A largely helical protein face that mixes greasy side chains with charged ones poses a double problem: a binder has to cover the hydrophobic surface while leaving the nearby charges with water or a partner. Here that face belongs to a type II toxin-antitoxin system RelE/ParE family toxin from Actinomycetes, and the binder is a nanobody. The structures, and every verdict on whether binding rises or falls, come from computation rather than measurement.

Target sequence: MSDRYDLLVARPARRALTQELPIKIAMAVWELLDGALRNDPYRVGKPLRDPFVGQWVARRSSYRVRYRIDEDKHAVVVLDVRARADAYHPRRA

Starting nanobody: EVQLVESGGGVVQPGGSLRLSCVASRITIKGAPMAWYRQTPGNQRDWLATIVSADIIFYADSVKGRFTVSRDNAKNTVYLQMNSLRPEDTALYYCRDEKKGYWGQGTLVTVSS

Folding the sequences together gives this model.
Amino acid sequence: MSDRYDLLVARPARRALTQELPIKIAMAVWELLDGALRNDPYRVGKPLRDPFVGQWVARRSSYRVRYRIDEDKHAVVVLDVRARADAYHPRRA
Amino acid sequence: EVQLVESGGGVVQPGGSLRLSCVASRITIKGAPMAWYRQTPGNQRDWLATIVSADIIFYADSVKGRFTVSRDNAKNTVYLQMNSLRPEDTALYYCRDEKKGYWGQGTLVTVSS
Repeated sequence: MSDRYDLLVARPARRALTQELPIKIAMAVWELLDGALRNDPYRVGKPLRDPFVGQWVARRSSYRVRYRIDEDKHAVVVLDVRARADAYHPRRA
Repeated sequence: EVQLVESGGGVVQPGGSLRLSCVASRITIKGAPMAWYRQTPGNQRDWLATIVSADIIFYADSVKGRFTVSRDNAKNTVYLQMNSLRPEDTALYYCRDEKKGYWGQGTLVTVSS
């Protein structure tokens, strides 16, 4: 078994998770980050092209996660998290 | 068997502070999503906050800014620091392991003059 990657969450992504995203989306994102992303970051997303070579994106129905993989540290660095507009249907309070 | 035991409840005046503890046995809380809920008579349990890591904690709007969750992995304990308490915070407070679904027995907090 390969070891799970360490998870590092950059400040913009941390702000999105704790302050900006709807709580249900934020919790779903966390489940992906701490689960599948740490287990196999090469499978859960796709690499980005220019000008973002070296970064990756994982997409799900309601959100997307942008990240990079640091093999020297055996870590995934989560750079950004955003809700997806086409899958996001907020209810009025 | 798995147990979550809350403590630290009591009677406090409005504007006061309390710190609740939740000690876990037979499970480790390190890396587990741990939550606090509260319940008033005749109502369902209300979610308050969930800690998923040392610096990622999700809060309900009703307590954000007043309540702080932390954990001590060495003591296998989750804390709820409650500040600026109001009479509507009067409730039975529970901790929960969100993934495995275990509940504590609750600790009573009463906020009154």

Residues are numbered sequentially along each chain, not by an antibody scheme. At the start, the binder's CDR2 loop makes most of the contact through Val52, Asp55, Ile56 and Phe58, while framework Trp47 rests on the target's Ile23 and Met27. Each variant is built on the baseline, the best design so far.

## S53K

The binder's Ser53, in CDR2, has no steady contact with the target. Should S53K be adopted, the target is predicted to be held more tightly, so this becomes the baseline. Lys53 lies against the target's Trp30, probably because its long hydrocarbon stem reaches a ring that serine cannot.

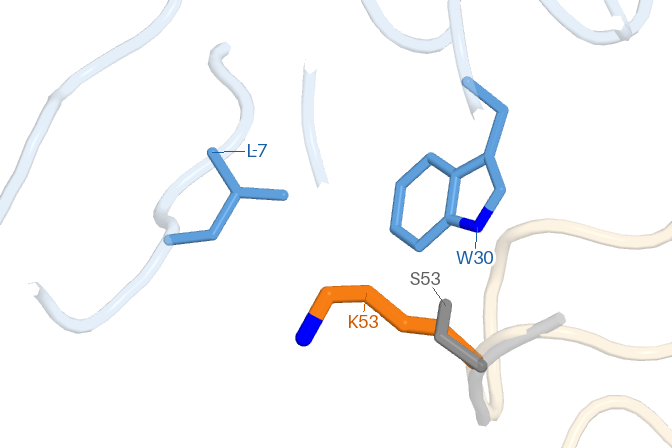
S53K beside the target's Leu7 and Trp30, with the old side chain in gray, the new one in orange and target residues in blue. These views use one predicted model apiece and draw its polar contacts as dashes; the text counts only contacts that most of the models share.

## I57L/F58L

The binder's Ile57 only grazes the target's Thr18, whereas Phe58 sits against Leu17, Ile23, Ala26, Met27 and Trp30. I57L/F58L may render the binder far less potent than the baseline in predicted binding. No reliable pose emerges. Losing the broad aromatic ring is the obvious suspect, though this pair cannot separate the two substitutions.

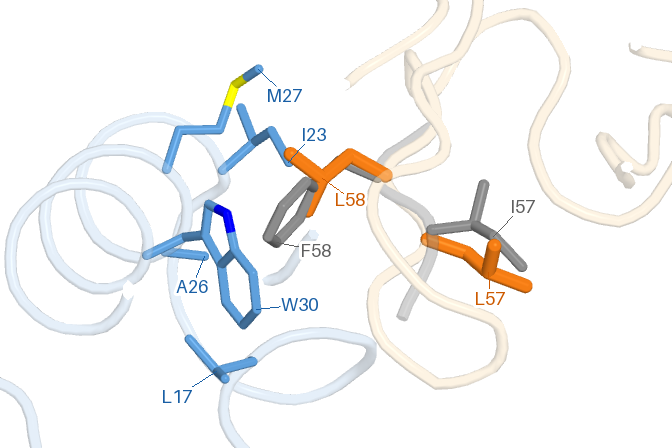
I57L/F58L laid onto the earlier pose, with the target's Leu17, Ile23, Ala26, Met27 and Trp30.

## V52F/F58M

The binder's Val52 and Phe58 both touch the target's Trp30. The V52F/F58M mutant is expected to bind far less avidly than the baseline. The model cannot place it with confidence. Flexible methionine may be a poor stand-in for a flat ring, and phenylalanine may crowd position 52.

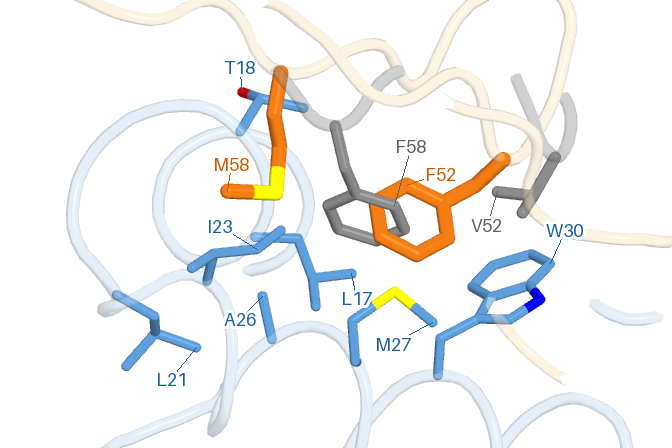
V52F/F58M near the target's Ile23, Ala26, Met27 and Trp30.

## F58L

This time the binder's Phe58 changes alone, amid the hydrophobic patch running from the target's Leu17 to Trp30. So, F58L versus the baseline: the variant is predicted to bind far more weakly. It has no dependable pose, and this substitution is enough to account for the I57L/F58L result. Leucine is hydrophobic too, so size and shape appear to matter here.

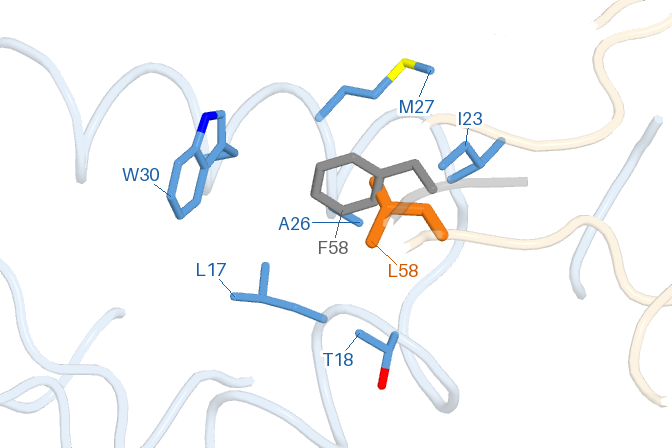
F58L with the target's Leu17, Ile23, Ala26, Met27 and Trp30.

## V52Y

The binder's Val52 makes a compact contact with the target's Trp30. Probably, V52Y leaves the binder holding the target less tightly, the model suggests. Tyr52 keeps Trp30, reaches Met27 and hydrogen-bonds to Glu31, and the binder's Thr50 also meets Met27. However, Asp55 stops packing against the target's Arg14, and Ile56 leaves Val9 and Thr18. The bulky ring seems to gain local contacts by displacing the rest of the loop.

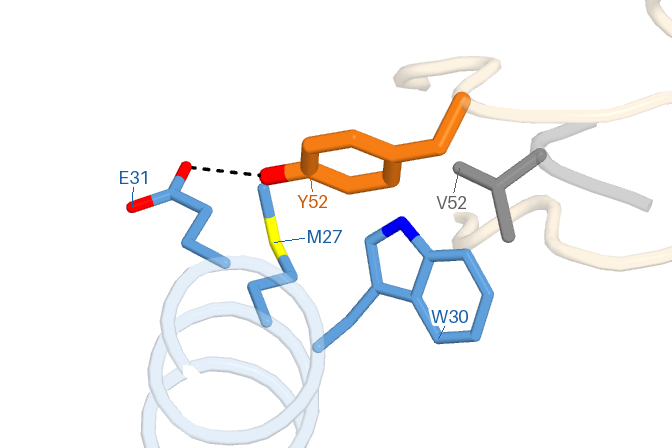
V52Y with the target's Met27, Trp30 and Glu31.

## T50S/I56L

In CDR2, Thr50 has no lasting target contact, while Ile56 lies against the target's Val9, Thr18 and Trp30. One would expect T50S/I56L to bind far more weakly than the baseline. Its position on the target is unresolved. Both substitutions remove a branch near the backbone, which could loosen the loop, but neither can be blamed individually.

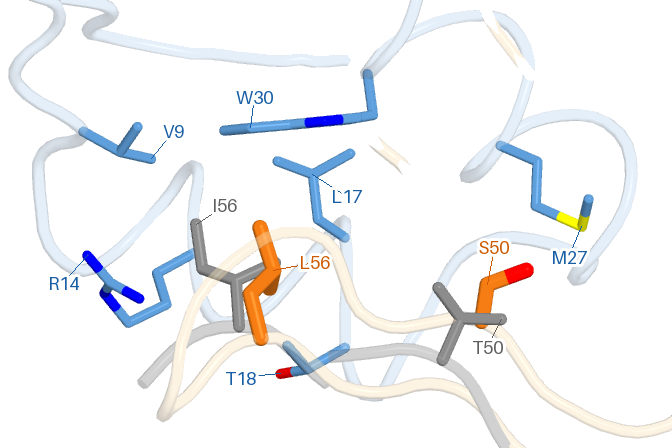
T50S/I56L near the target's Val9, Arg14, Thr18 and Trp30.

## V52A/K53Y

The binder's Val52 and Lys53 both lean on the target's Trp30. Should V52A/K53Y be adopted, the computed hold on the target weakens. Ala52 still touches Trp30, while Tyr53 contacts Leu7, Trp30 and Arg38 and hydrogen-bonds to Asp6. The binder's Ala54 gains a backbone hydrogen bond to Arg14, but Asp55 loses its salt bridge there, Ile56 leaves Thr18, and Lys99 approaches the like-charged Arg4. The rearrangement apparently costs more than it returns.

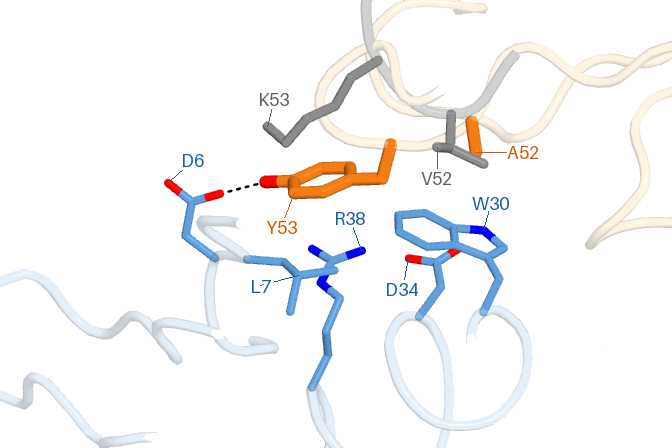
V52A/K53Y with the target's Asp6, Leu7, Trp30 and Arg38, the old binder laid onto the new pose.

## I56Y/Y59H

The binder's Ile56 contacts the target's Val9, Thr18 and Trp30, and Tyr59 merely brushes Ile23. I56Y/Y59H may make predicted binding far weaker than the baseline's. No trustworthy complex forms in the model. Tyrosine could be too large for position 56, though the change at 59 could equally be responsible.

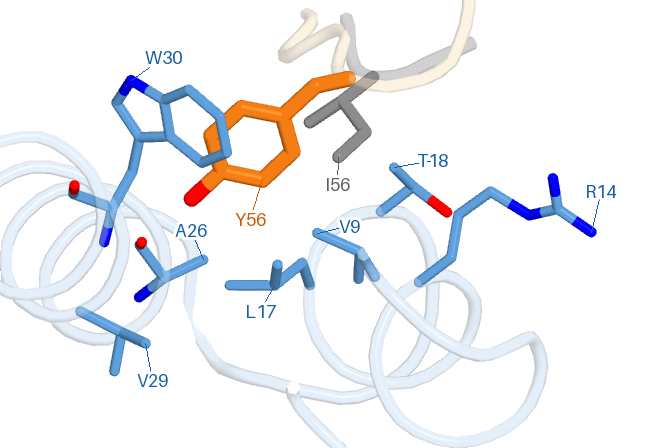
I56Y laid onto the earlier pose, near the target's Val9, Arg14, Thr18 and Trp30.

## Y59L

The binder's Tyr59 sits at the margin, hardly meeting the target's Ile23. The Y59L mutant should, by prediction, bind far less avidly than the baseline. Leu59 makes the same faint contact, so the interface does not explain the drop. The tyrosine may support the nanobody's own structure.

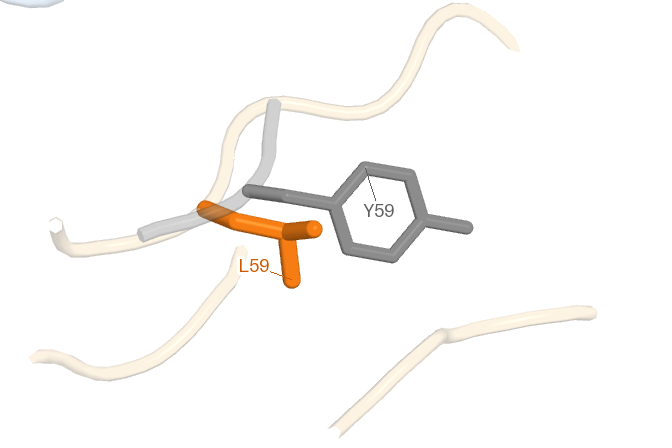
Y59L, with no target residue close enough to be drawn.

## P33K/A54L

Neither Pro33 in CDR1 nor Ala54 in CDR2 steadily touches the target. So, P33K/A54L versus the baseline: the variant binds tighter in the model and becomes the new baseline. Lys33 forms a salt bridge with the target's Glu31, as does Lys99 in CDR3. Leu54 covers Val9, and its backbone hydrogen-bonds to Arg14.

In exchange, the binder's Asp55 loses its packing and salt bridge with Arg14, Ile56 leaves Val9, and Lys53 sits near the like-charged Arg38. Charge pairing and new hydrophobic cover plausibly outweigh these costs, though each substitution's share is unknown.

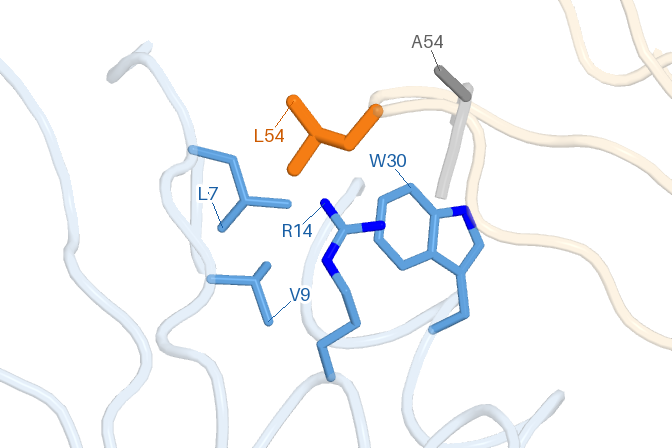
A54L with the target's Leu7, Val9, Arg14 and Trp30, the old binder laid onto the new pose.

## F58G

In this baseline, the binder's Phe58 nestles among the target's Ile23, Ala26, Met27 and Trp30. Probably, F58G leaves predicted binding far weaker. The model finds no convincing placement. Glycine removes the side chain entirely, presumably uncovering the patch and making the loop floppier.

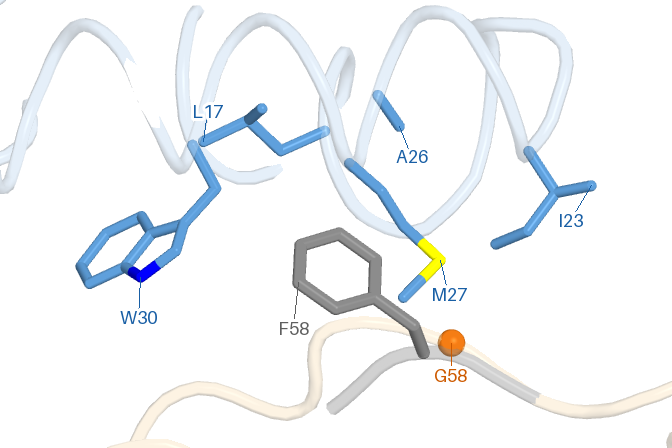
F58G laid onto the earlier pose, with the target's Ile23, Ala26, Met27 and Trp30.

## V52Y/F58V

The binder's Val52 touches the target's Trp30, and Phe58 spans Ile23 to Trp30. One would expect V52Y/F58V to bind far less tightly than the baseline. The pose is again uncertain. Valine is likely too short to replace the ring, and tyrosine at 52 was already unfavorable on an earlier baseline.

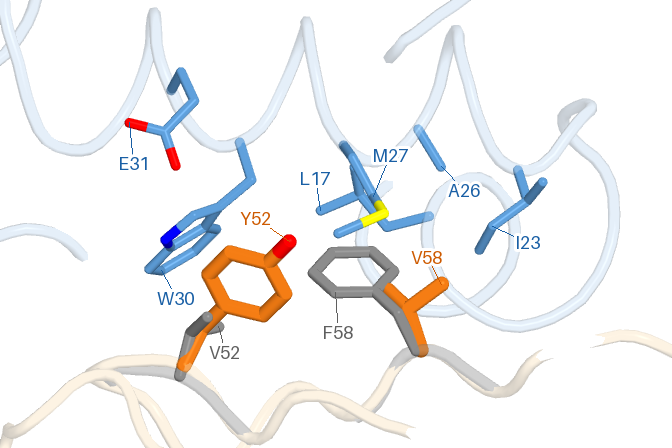
V52Y/F58V laid onto the earlier pose, near the target's Ile23, Met27, Trp30 and Glu31.

## D55Y

The binder's Asp55 now only skims the target's Arg14. Should D55Y be adopted, the modelled grip on the target loosens. Tyr55 scarcely touches Arg14 either. Leu54 gains the target's Leu7, while Lys53 comes near the positive Arg4. Removing a negative charge from this arginine-rich neighborhood may be the cost.

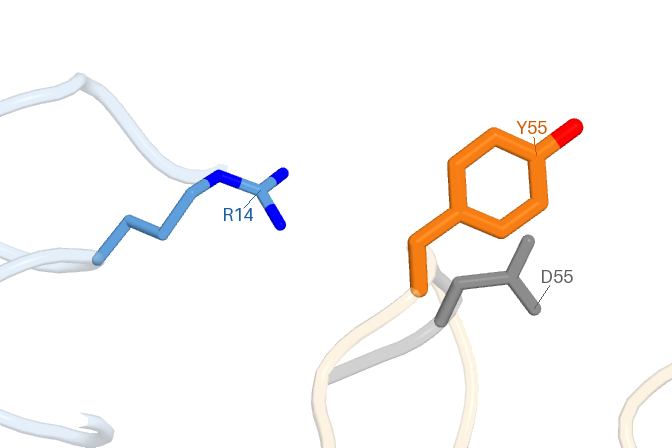
D55Y beside the target's Arg14.

## V52M/K53D

The binder's Val52 and Lys53 rest on the target's Trp30, with the lysine close to the positive Arg38. V52M/K53D may render the binder less potent in predicted binding. Both new residues keep Trp30, and Asp53 makes a salt bridge with Arg38, although it also lies near the negative Asp34. The binder's Leu54 gains Leu7, but Lys99 loses its bridge to Glu31. That loss, or methionine's extra length, could offset the new charge pair.

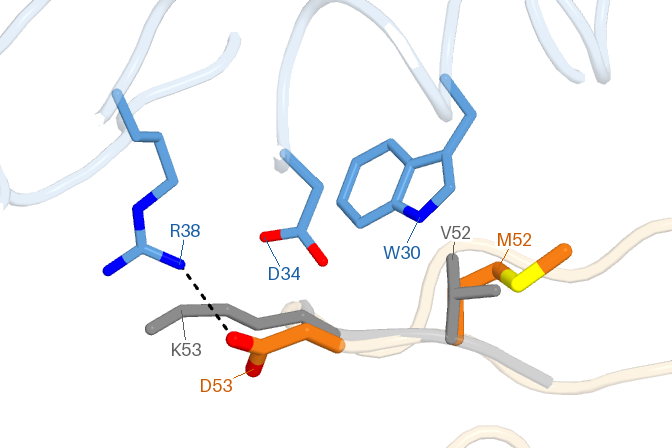
V52M/K53D with the target's Trp30, Asp34 and Arg38.

## V52L/F58S

The binder's Val52 and Phe58 share the target's Trp30, with Phe58 also covering Ile23, Ala26 and Met27. The V52L/F58S mutant is predicted to bind far less avidly than the baseline. It settles into no credible pose. A small, polar serine suits this greasy patch poorly, and probably masks any effect of Leu52.

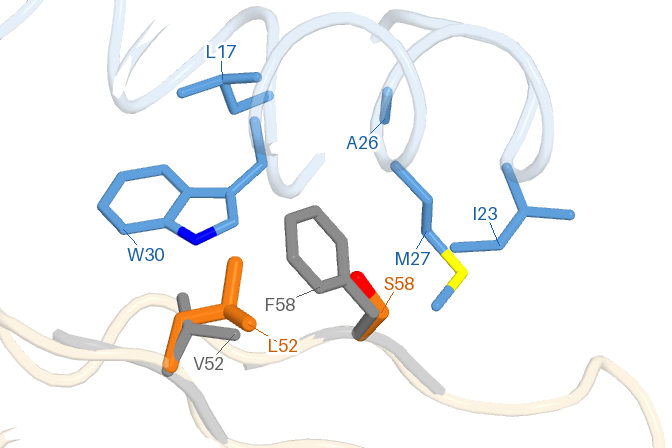
V52L/F58S laid onto the earlier pose, with the target's Ile23, Ala26, Met27 and Trp30.

## K53D/I57P

The binder's Lys53 lies on the target's Trp30 near Arg38, and Ile57 grazes Thr18. So, K53D/I57P versus the baseline: the variant is computed to bind tighter and is carried forward. Asp53 keeps Trp30 and pairs with Arg38, despite nearby Asp34. Pro57 lightly brushes Arg14 and Thr18, and the binder's Asp55 gains a backbone hydrogen bond to Arg14 as Ile56 leaves it.

Charge reversal likely relieves repulsion, and proline may stiffen the loop. Since K53D fared differently alongside V52M, its partner evidently matters, and neither substitution earns sole credit.

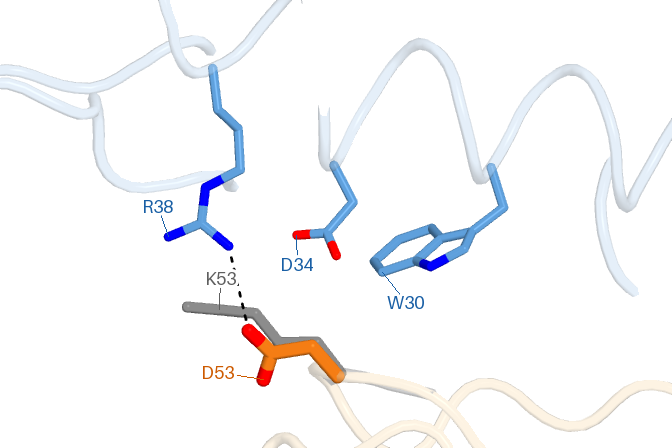
K53D with the target's Trp30, Asp34 and Arg38.

## What the target wants

The best design overall carries P33K/S53D/A54L/I57P relative to the start. It is predicted to bind far better, with a confidently modelled interface.

Final nanobody: EVQLVESGGGVVQPGGSLRLSCVASRITIKGAKMAWYRQTPGNQRDWLATIVDLDIPFYADSVKGRFTVSRDNAKNTVYLQMNSLRPEDTALYYCRDEKKGYWGQGTLVTVSS

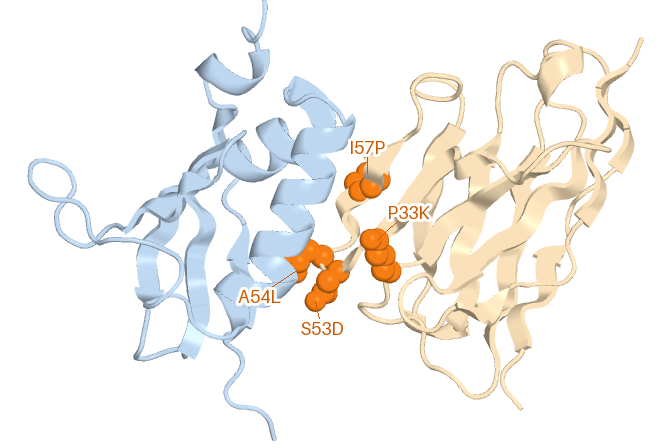
The final complex, with the target in pale blue, the binder in pale orange and the side chains that differ from the start as orange spheres.

The predictions favor a hydrophobic center. The binder's Phe58 supplies a broad aromatic ring over the target's Ile23, Ala26, Met27 and Trp30, with Trp47 alongside and the compact, branched Val52 and Ile56 against Trp30. Leu54 extends the cover to the target's Leu7 and Val9.

Around that center, they favor matched charges: lysines at binder positions 33 and 99 for the target's Glu31, and aspartate at 53 for Arg38, here accompanied by Pro57. The backbone at 54 and 55 hydrogen-bonds to the target's Arg14.

They argue against replacing Phe58 with a smaller or nonaromatic residue, putting tyrosine at 52 or 55, or trading Tyr59 for leucine despite its faint contact. Changes to Ile56 also deserve caution, though they were only tested in pairs.